# A nanobody interface with the DNA repair protein RadC

The target was the DNA repair protein RadC from Negativicutes, or possibly one domain of it.

Target sequence: MNKDKPLMVRDLPTGERPREKLLSAGANNLSNAELLAILLRTGTKEDSVLRVAEKLLTQQKMYNGVCSLVNLSPQEMSKVKGIGIVKAVTICAALELGKRMLQQTVENEKIINSPATLAEFLMPRLRFEQKEQFMVVLLNMKNHIIANPVISVGSLNSAIVDAREIFKVAINYSAAALIMVHNHPSGDPTPSTEDINVTNKIAEAGNILDIKVLDHLIIGNDKYISLKEQGFF

Starting nanobody, numbered sequentially rather than by an antibody scheme: QVQLVESGGGLVRPGGSLRLSCAASGSSVSIYTMGWYRQAPGKQRELVARILTSGSTKYADSVKGRFTISRDNAKNAVYLQMNSLKPEDTAVYYCNARGWLDRSEEYWGQGTQVTVSS

Predicted structure:
Amino acid sequence: MNKDKPLMVRDLPTGERPREKLLSAGANNLSNAELLAILLRTGTKEDSVLRVAEKLLTQQKMYNGVCSLVNLSPQEMSKVKGIGIVKAVTICAALELGKRMLQQTVENEKIINSPATLAEFLMPRLRFEQKEQFMVVLLNMKNHIIANPVISVGSLNSAIVDAREIFKVAINYSAAALIMVHNHPSGDPTPSTEDINVTNKIAEAGNILDIKVLDHLIIGNDKYISLKEQGFF
Amino acid sequence: QVQLVESGGGLVRPGGSLRLSCAASGSSVSIYTMGWYRQAPGKQRELVARILTSGSTKYADSVKGRFTISRDNAKNAVYLQMNSLKPEDTAVYYCNARGWLDRSEEYWGQGTQVTVSS
Repeated sequence: MNKDKPLMVRDLPTGERPREKLLSAGANNLSNAELLAILLRTGTKEDSVLRVAEKLLTQQKMYNGVCSLVNLSPQEMSKVKGIGIVKAVTICAALELGKRMLQQTVENEKIINSPATLAEFLMPRLRFEQKEQFMVVLLNMKNHIIANPVISVGSLNSAIVDAREIFKVAINYSAAALIMVHNHPSGDPTPSTEDINVTNKIAEAGNILDIKVLDHLIIGNDKYISLKEQGFF
Repeated sequence: QVQLVESGGGLVRPGGSLRLSCAASGSSVSIYTMGWYRQAPGKQRELVARILTSGSTKYADSVKGRFTISRDNAKNAVYLQMNSLKPEDTAVYYCNARGWLDRSEEYWGQGTQVTVSS
């Protein structure tokens, strides 16, 4: 009696084993079944963990197999042989983290269509700061906010002018454009000559790198100035 | 697509007053830099007044103290109050809206005639 046993993960070359493959090639190079196999850790006597993962992915006929899992309770997942309640809870937790990441992305896709709207979004964060903070609002091709990191804290004279740090961050986020933002702790958003000169220098660098500097907002106490609207650049 | 329609122009004697209105449709005036421009016969179009998205205003030197630009977001309209009118204020007055992130996004109204004459 010769039974065809499934190929177990331990029978794969090291570089093909899901956990080892993730370490060597990165998570984006794994299939959905391979990612689930890592979370499941073990299969059954009859099925490899990859096979168990495949069965879970095909249990529902939905768009994109992974999306079919988002509405399954742990009890529903555990109907798949090899997935007990502990493994099901682990998968549910991973899916919940993914859902929260998607929700955060949707919130960050708030349409910013005026300097007033952006200032209103940032004002609660910046209006009471005791030190100057310089930040960039990074935008995609559709002018949706990708991220809004702080670049420096403290005196912003010549130190806020490091184009290398600004565009390193912009490139790392794959930004198409950016908006410069800083606060004046005095509460008066009136730009200094230095603020204007720095803006022009960074904008020129952005044109060379094809990452346009669309504006520079200066945030005061319940007031702001857009250098673009004011015509400074 | 934003559409701008001016109204309130007409004939007025020197020293008189007019209020121009610009009604917008298709989008909110609150997201644009709004402005009034004028063009007299044989002259180039010139800025008269501008109101920024912040509410800050700018005026041509020739109209400071006499003209006031305002915006009513609830009515989606922009106004130009013109006081102490002079014959040199005679022109076609145009409403303008200019986008923030895409400065090539710009809209003009059809214009309204203002004539200051005895």

All structures and changes in binding described here were predicted by a computational model, and none was measured.

## Position 101 and the CDR2 contact with Tyr224 and Glu229

Round 1 introduced Leu101Ile in the nanobody's CDR3, where the leucine lay against target residues Asn143 and Leu214. The edit was predicted to be neutral, and the starting sequence remained the working design. Isoleucine touched the same residues, suggesting that this surface accepted either branching pattern in an aliphatic side chain of that size.

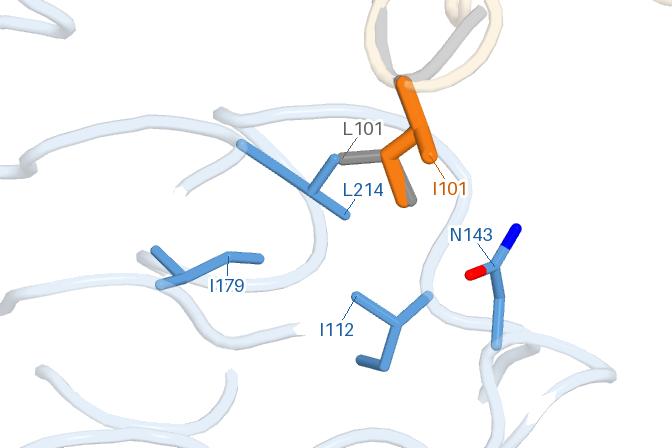
Leu101Ile near Ile112, Asn143, Ile179 and Leu214, with the old side chain in gray, the new one in orange and target residues in blue. Only one of the repeated predictions is pictured each time, with dashes for its possible hydrogen bonds; some don't hold up in repeat predictions, and the text doesn't count them.

Round 2 combined Thr53Ser/Leu101Phe. Thr53, in CDR2, rested on the target's Ser114, Pro115 and Glu229, hydrogen-bonded to Tyr224 and Glu229, and also bonded to Glu229 through its backbone; Leu101 touched Asn143 and Leu214. Predicted affinity fell, and neither edit was kept. Ser53 preserved the bonds to Glu229 but lost the packing and the bond to Tyr224, while Phe101 extended its contacts to the target's Asn113 and Leu139. The missing threonine methyl was a plausible cause, although the phenylalanine could also have contributed.

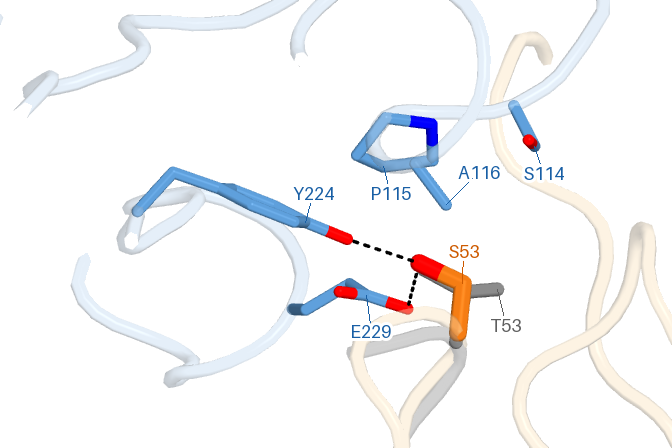
Thr53Ser with target residues Ser114, Pro115, Tyr224 and Glu229.

In round 3, Ser54Thr altered the adjacent CDR2 residue, which lay against the target's strand residue Tyr224. Predicted binding was much weaker, so the serine stayed. The variant could not be placed reliably on the target. Threonine retains the hydroxyl but branches at the beta carbon, which may have crowded the strand or disfavored the local backbone conformation.

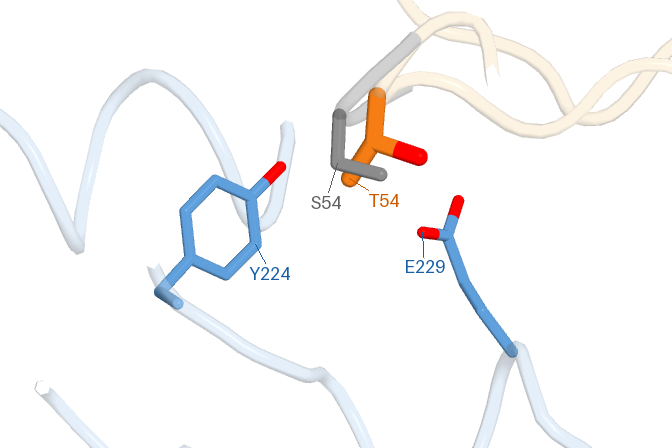
Ser54Thr beside the target's Tyr224 and Glu229.

Round 4 tested Thr53Trp/Arg103Asn. Thr53 sat among the target's Ser114, Pro115, Tyr224 and Glu229, whereas Arg103 in CDR3 had no persistent partner. The pair was predicted to impair binding severely and was discarded. No dependable complex emerged. An indole ring was probably too large for the space the threonine filled, but the effect of Arg103Asn was not separated from it.

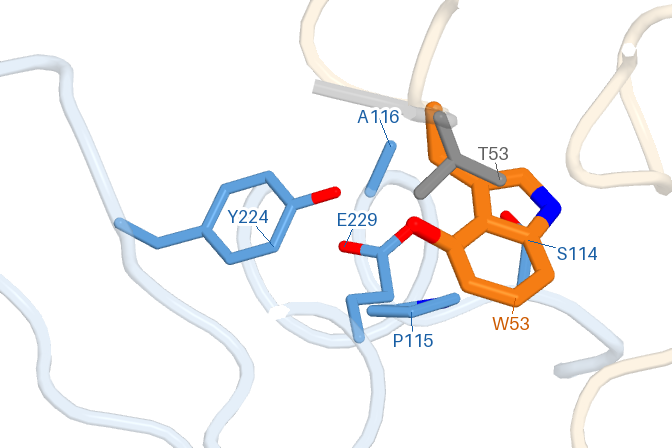
Thr53Trp among target residues Ser114, Pro115, Tyr224 and Glu229.

Round 5 made the single edit Thr53Lys, replacing the hydroxyl that bonded to the target's Tyr224 and Glu229 with a long, positively charged side chain. Predicted affinity decreased sharply, and the working design was unchanged. The binding geometry became uncertain. Although lysine can pair with glutamate, its amine probably lay too far from the backbone to reproduce the threonine's short-range bonds.

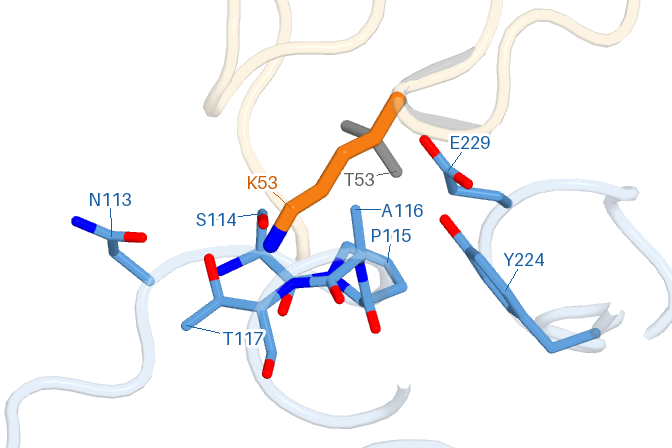
Thr53Lys laid onto the earlier design's pose, with the target's Ser114, Pro115, Tyr224 and Glu229.

Round 6 introduced Leu52Pro at a CDR2 position that leaned on the target's Glu229. This was predicted to be deleterious and was not retained. Proline still touched Glu229, so the contacts did not explain the loss. Its ring restricts the backbone and may have strained the loop immediately before Thr53.

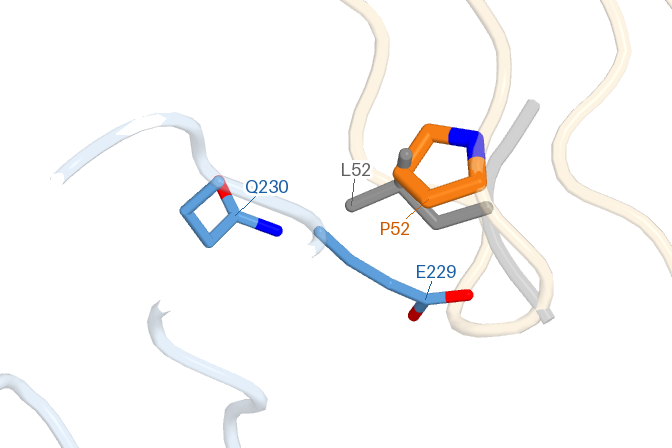
Leu52Pro next to target residues Glu229 and Gln230.

In round 7, Thr53Gly removed the side chain that packed on the target's Ser114 and Pro115 and bonded to Tyr224 and Glu229. Predicted affinity fell steeply, and threonine was kept. The model found no convincing arrangement of the two proteins. Glycine cannot overfill a site, so the result suggested that the threonine was needed for its own interactions, or for limiting the flexibility of the loop.

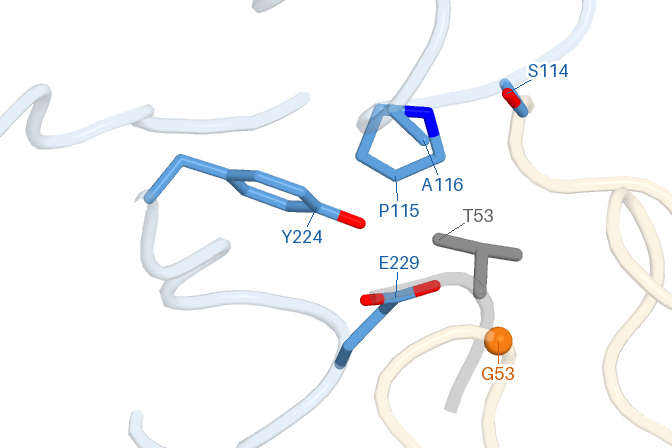
Thr53Gly with the target's Ser114, Pro115, Tyr224 and Glu229.

Round 8 tried Thr53Asp, placing a residue of similar size in the same contact with the target's Pro115, Tyr224 and Glu229. The edit was predicted to be strongly deleterious and was set aside. No trustworthy pose was obtained. A carboxylate cannot donate the hydrogen bond that Glu229 accepts, and the two negative charges would be expected to repel.

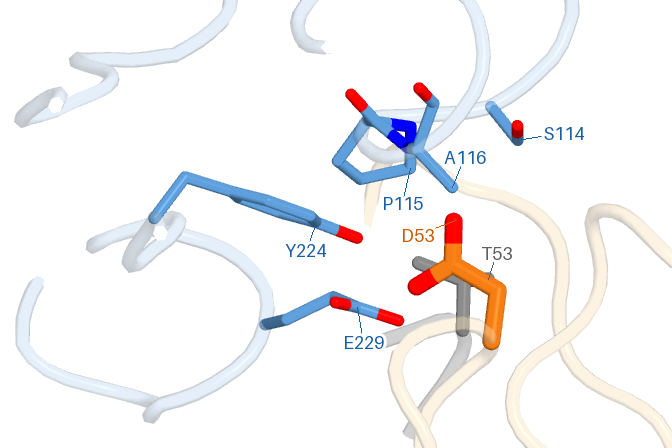
Thr53Asp superimposed on the earlier design's pose, near target residues Pro115, Tyr224 and Glu229.

Round 9 exchanged the leucine resting on the target's Glu229 through Leu52Arg. Predicted binding was weaker, and Leu52 remained. The variant's position on the target was unresolved, leaving no evidence of a salt bridge. Together with the proline result, this suggested that leucine's nonpolar shape and ordinary backbone suited the position better than either a rigid ring or a long cation.

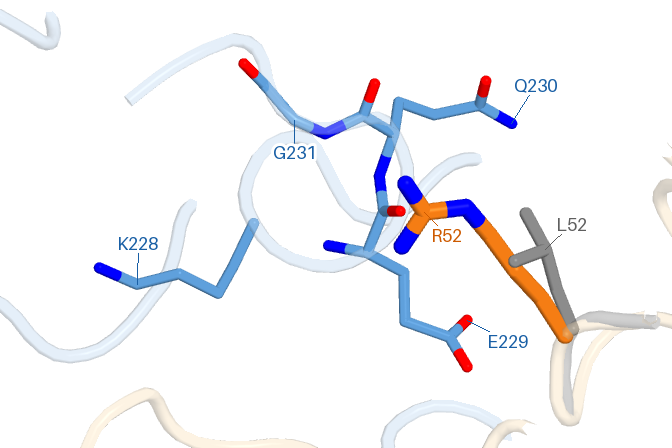
Leu52Arg laid onto the earlier design's pose, beside the target's Lys228, Glu229 and Gln230.

## The surfaces around Gln230 and Glu120

Round 10 introduced Ser56Asp in CDR2, where the serine made no lasting contact with the target. Predicted affinity rose, and the variant became the working design. Asp56 formed a hydrogen bond to the target's Gln230, which was also a partner of the nanobody's Lys58. The longer side chain apparently brought a good acceptor within reach of the glutamine amide without displacing an existing interaction.

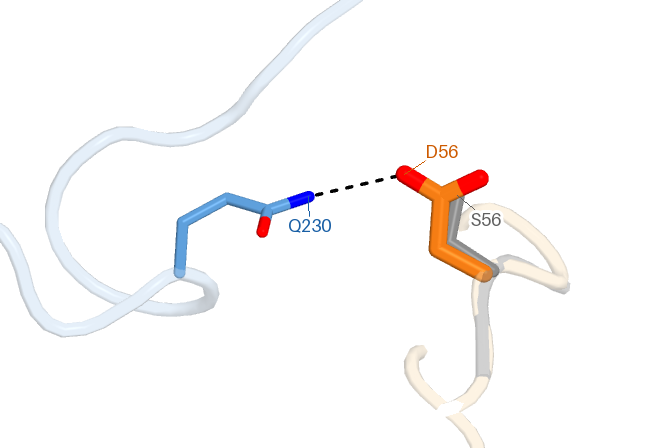
Ser56Asp and the target's Gln230.

In round 11, Ser30Tyr replaced a CDR1 serine that only grazed the target's Ser114. The edit was predicted to improve binding and was carried forward with Asp56. Tyr30 lay against Ala116, Thr117 and Glu120 on a target helix and hydrogen-bonded to Glu120. Meanwhile, the nanobody's Thr53 gained a backbone bond to Tyr224 and lost its packing on Ser114. Tyrosine probably suited this surface because its ring covered the small helical side chains while its hydroxyl reached the carboxylate.

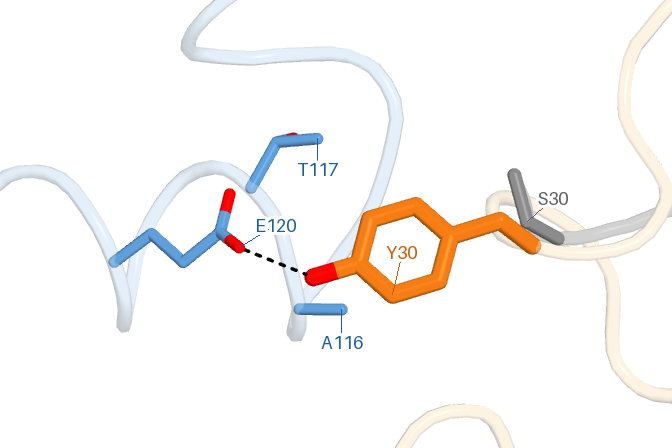
Ser30Tyr against target residues Ala116, Thr117 and Glu120.

Round 12 combined Tyr30Ser/Thr53Ala. Tyr30 covered the helix from Ala116 to Glu120, and Thr53 packed on the target's Pro115 and Glu229 while bonding to Tyr224 and Glu229. Predicted affinity decreased greatly, so both residues were retained. The complex was no longer well defined. Reverting position 30 presumably gave up the preceding gain, but earlier designs had docked with serine there, which implicated the loss of the Thr53 hydroxyl as well.

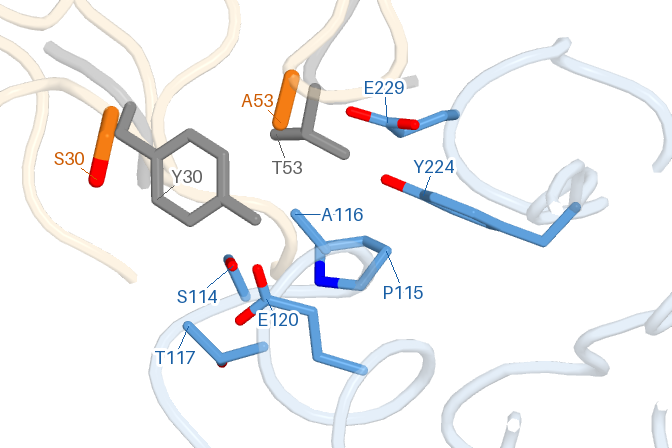
Tyr30Ser/Thr53Ala laid onto the earlier design's pose, with the target's Pro115, Ala116, Glu120, Tyr224 and Glu229.

## The CDR3 pocket and the Tyr224 strand

Round 13 tested Trp100Val in CDR3. The tryptophan nestled among the target's Ile112, Ser114, Pro115, Leu118, Ile179 and Asp215, and donated a hydrogen bond to Asp215. Predicted binding was far weaker, and the edit was rejected. No reliable binding mode remained. Valine is hydrophobic, but it was probably too small to fill this largely nonpolar pocket, and it has no counterpart to the indole NH.

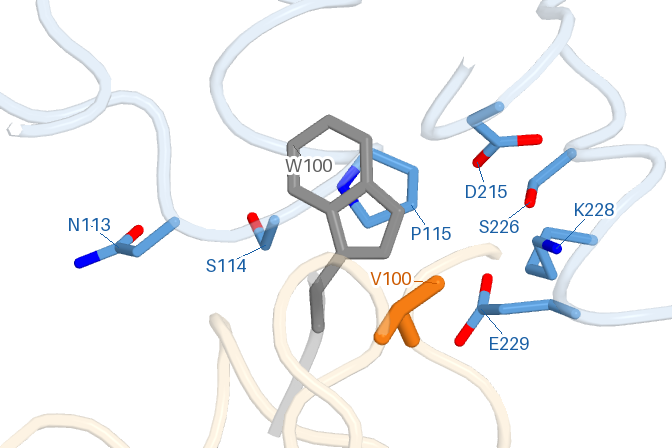
Trp100Val near target residues Asn113, Ser114, Pro115 and Asp215.

Round 14 paired Thr33Val/Ser54Asn. Thr33 in CDR1 hydrogen-bonded to the target's Glu229, while Ser54 packed on Tyr224 and bonded to it through its own backbone. Predicted affinity increased, and both edits entered the working design. Val33 packed on Glu229 in place of the hydrogen bond. Asn54 kept the serine's interactions and added a side-chain bond to the backbone of Tyr224. Elsewhere, the nanobody's Leu101 gained contact with Ile112, and Tyr30 lost contact with Thr117. An amide engaging the target strand offered a reasonable explanation, but neither edit was tested alone.

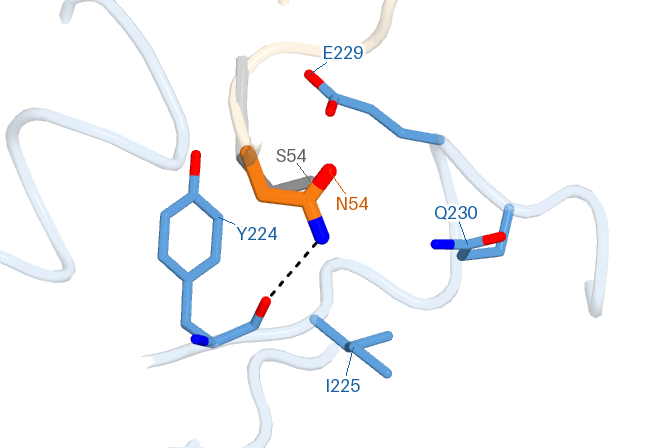
Ser54Asn with the target's Tyr224, Ile225, Glu229 and Gln230.

Round 15 introduced Leu52Glu/Arg103Tyr. By this stage, Leu52 rested on the target's Glu229 and Gln230, and Arg103 hydrogen-bonded to Asn113 and the backbone of Ile112. The combination was predicted to be highly deleterious and was dropped. Its orientation on the target could not be established. Glu52 would have placed a negative charge beside Glu229, while Tyr103 lacked the guanidinium donors of arginine; either or both could have been responsible.

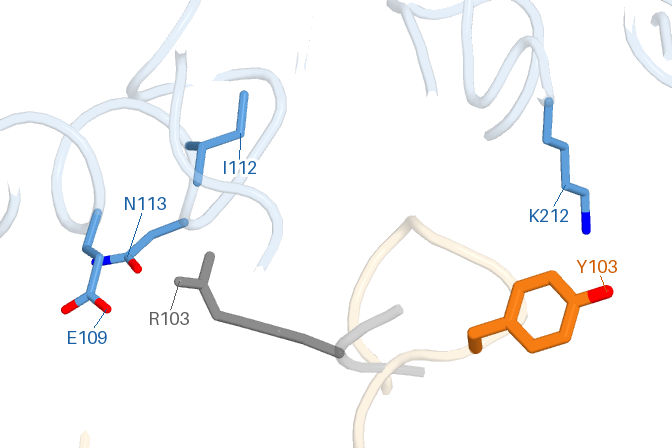
Arg103Tyr superimposed on the earlier design's pose, near target residues Glu109, Ile112 and Asn113.

In round 16, Asn54Val replaced the residue that packed on the target's Tyr224 and bonded to it through both side chain and backbone. Predicted affinity fell markedly, and Asn54 was kept. The model gave no credible pose. Valine lacks the amide, but it also shares beta branching with the threonine of round 3. Since the unbranched serine and asparagine were both accommodated, branching close to the backbone was the likely common problem.

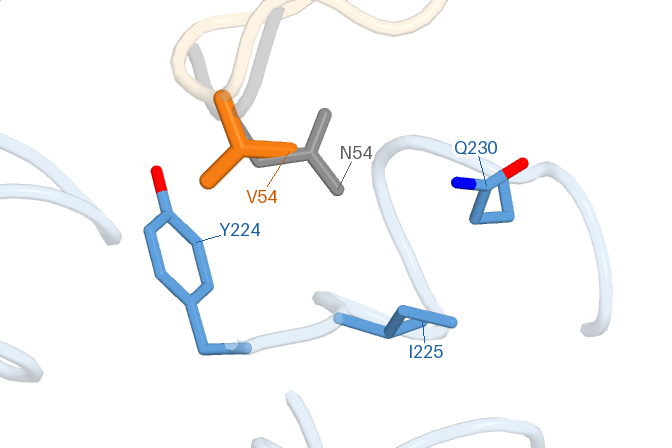
Asn54Val laid onto the earlier design's pose, beside the target's Tyr224, Ile225 and Gln230.

## What RadC asks of a binder

The best design overall arose in round 14 and carried Ser30Tyr/Thr33Val/Ser54Asn/Ser56Asp. Its predicted binding was much stronger than that of the starting nanobody, and its interface was modelled with confidence.

Final nanobody sequence: QVQLVESGGGLVRPGGSLRLSCAASGSSVYIYVMGWYRQAPGKQRELVARILTNGDTKYADSVKGRFTISRDNAKNAVYLQMNSLKPEDTAVYYCNARGWLDRSEEYWGQGTQVTVSS

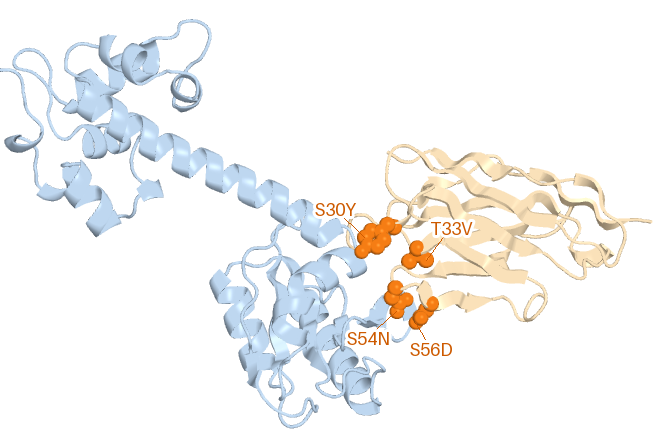
The final complex, with the target in pale blue, the nanobody in pale orange and the side chains that differ from the start as orange spheres.

The predictions favored two anchors on the nanobody. Trp100 supplied a large aromatic ring for the target pocket lined by Ile112, Pro115, Leu118 and Ile179, together with a donor for Asp215. Thr53 supplied a compact side chain with both a hydroxyl and a methyl, fitted between the target's Pro115, Tyr224 and Glu229. Every variant that replaced either residue had lower predicted affinity.

Around these anchors, the model favored a tyrosine at position 30 to reach the target's Glu120, an aspartate at 56 to bond with Gln230, and leucine at 52. Position 54 suited a small polar residue without beta branching, with asparagine favored in combination with Val33. Leucine and isoleucine served about equally at 101. Ile31, Lys58, Asp102 and Arg103 also touched the target, but their individual contributions were not isolated.

The predictions argued against shrinking Trp100, changing the size or charge of Thr53, branching at the beta carbon of position 54, and placing proline or a charged residue at 52. In particular, lysine or arginine placed near the target's Glu229 brought no predicted benefit. The favored route was to preserve the closely fitted center and extend small peripheral side chains toward nearby hydrogen-bonding partners.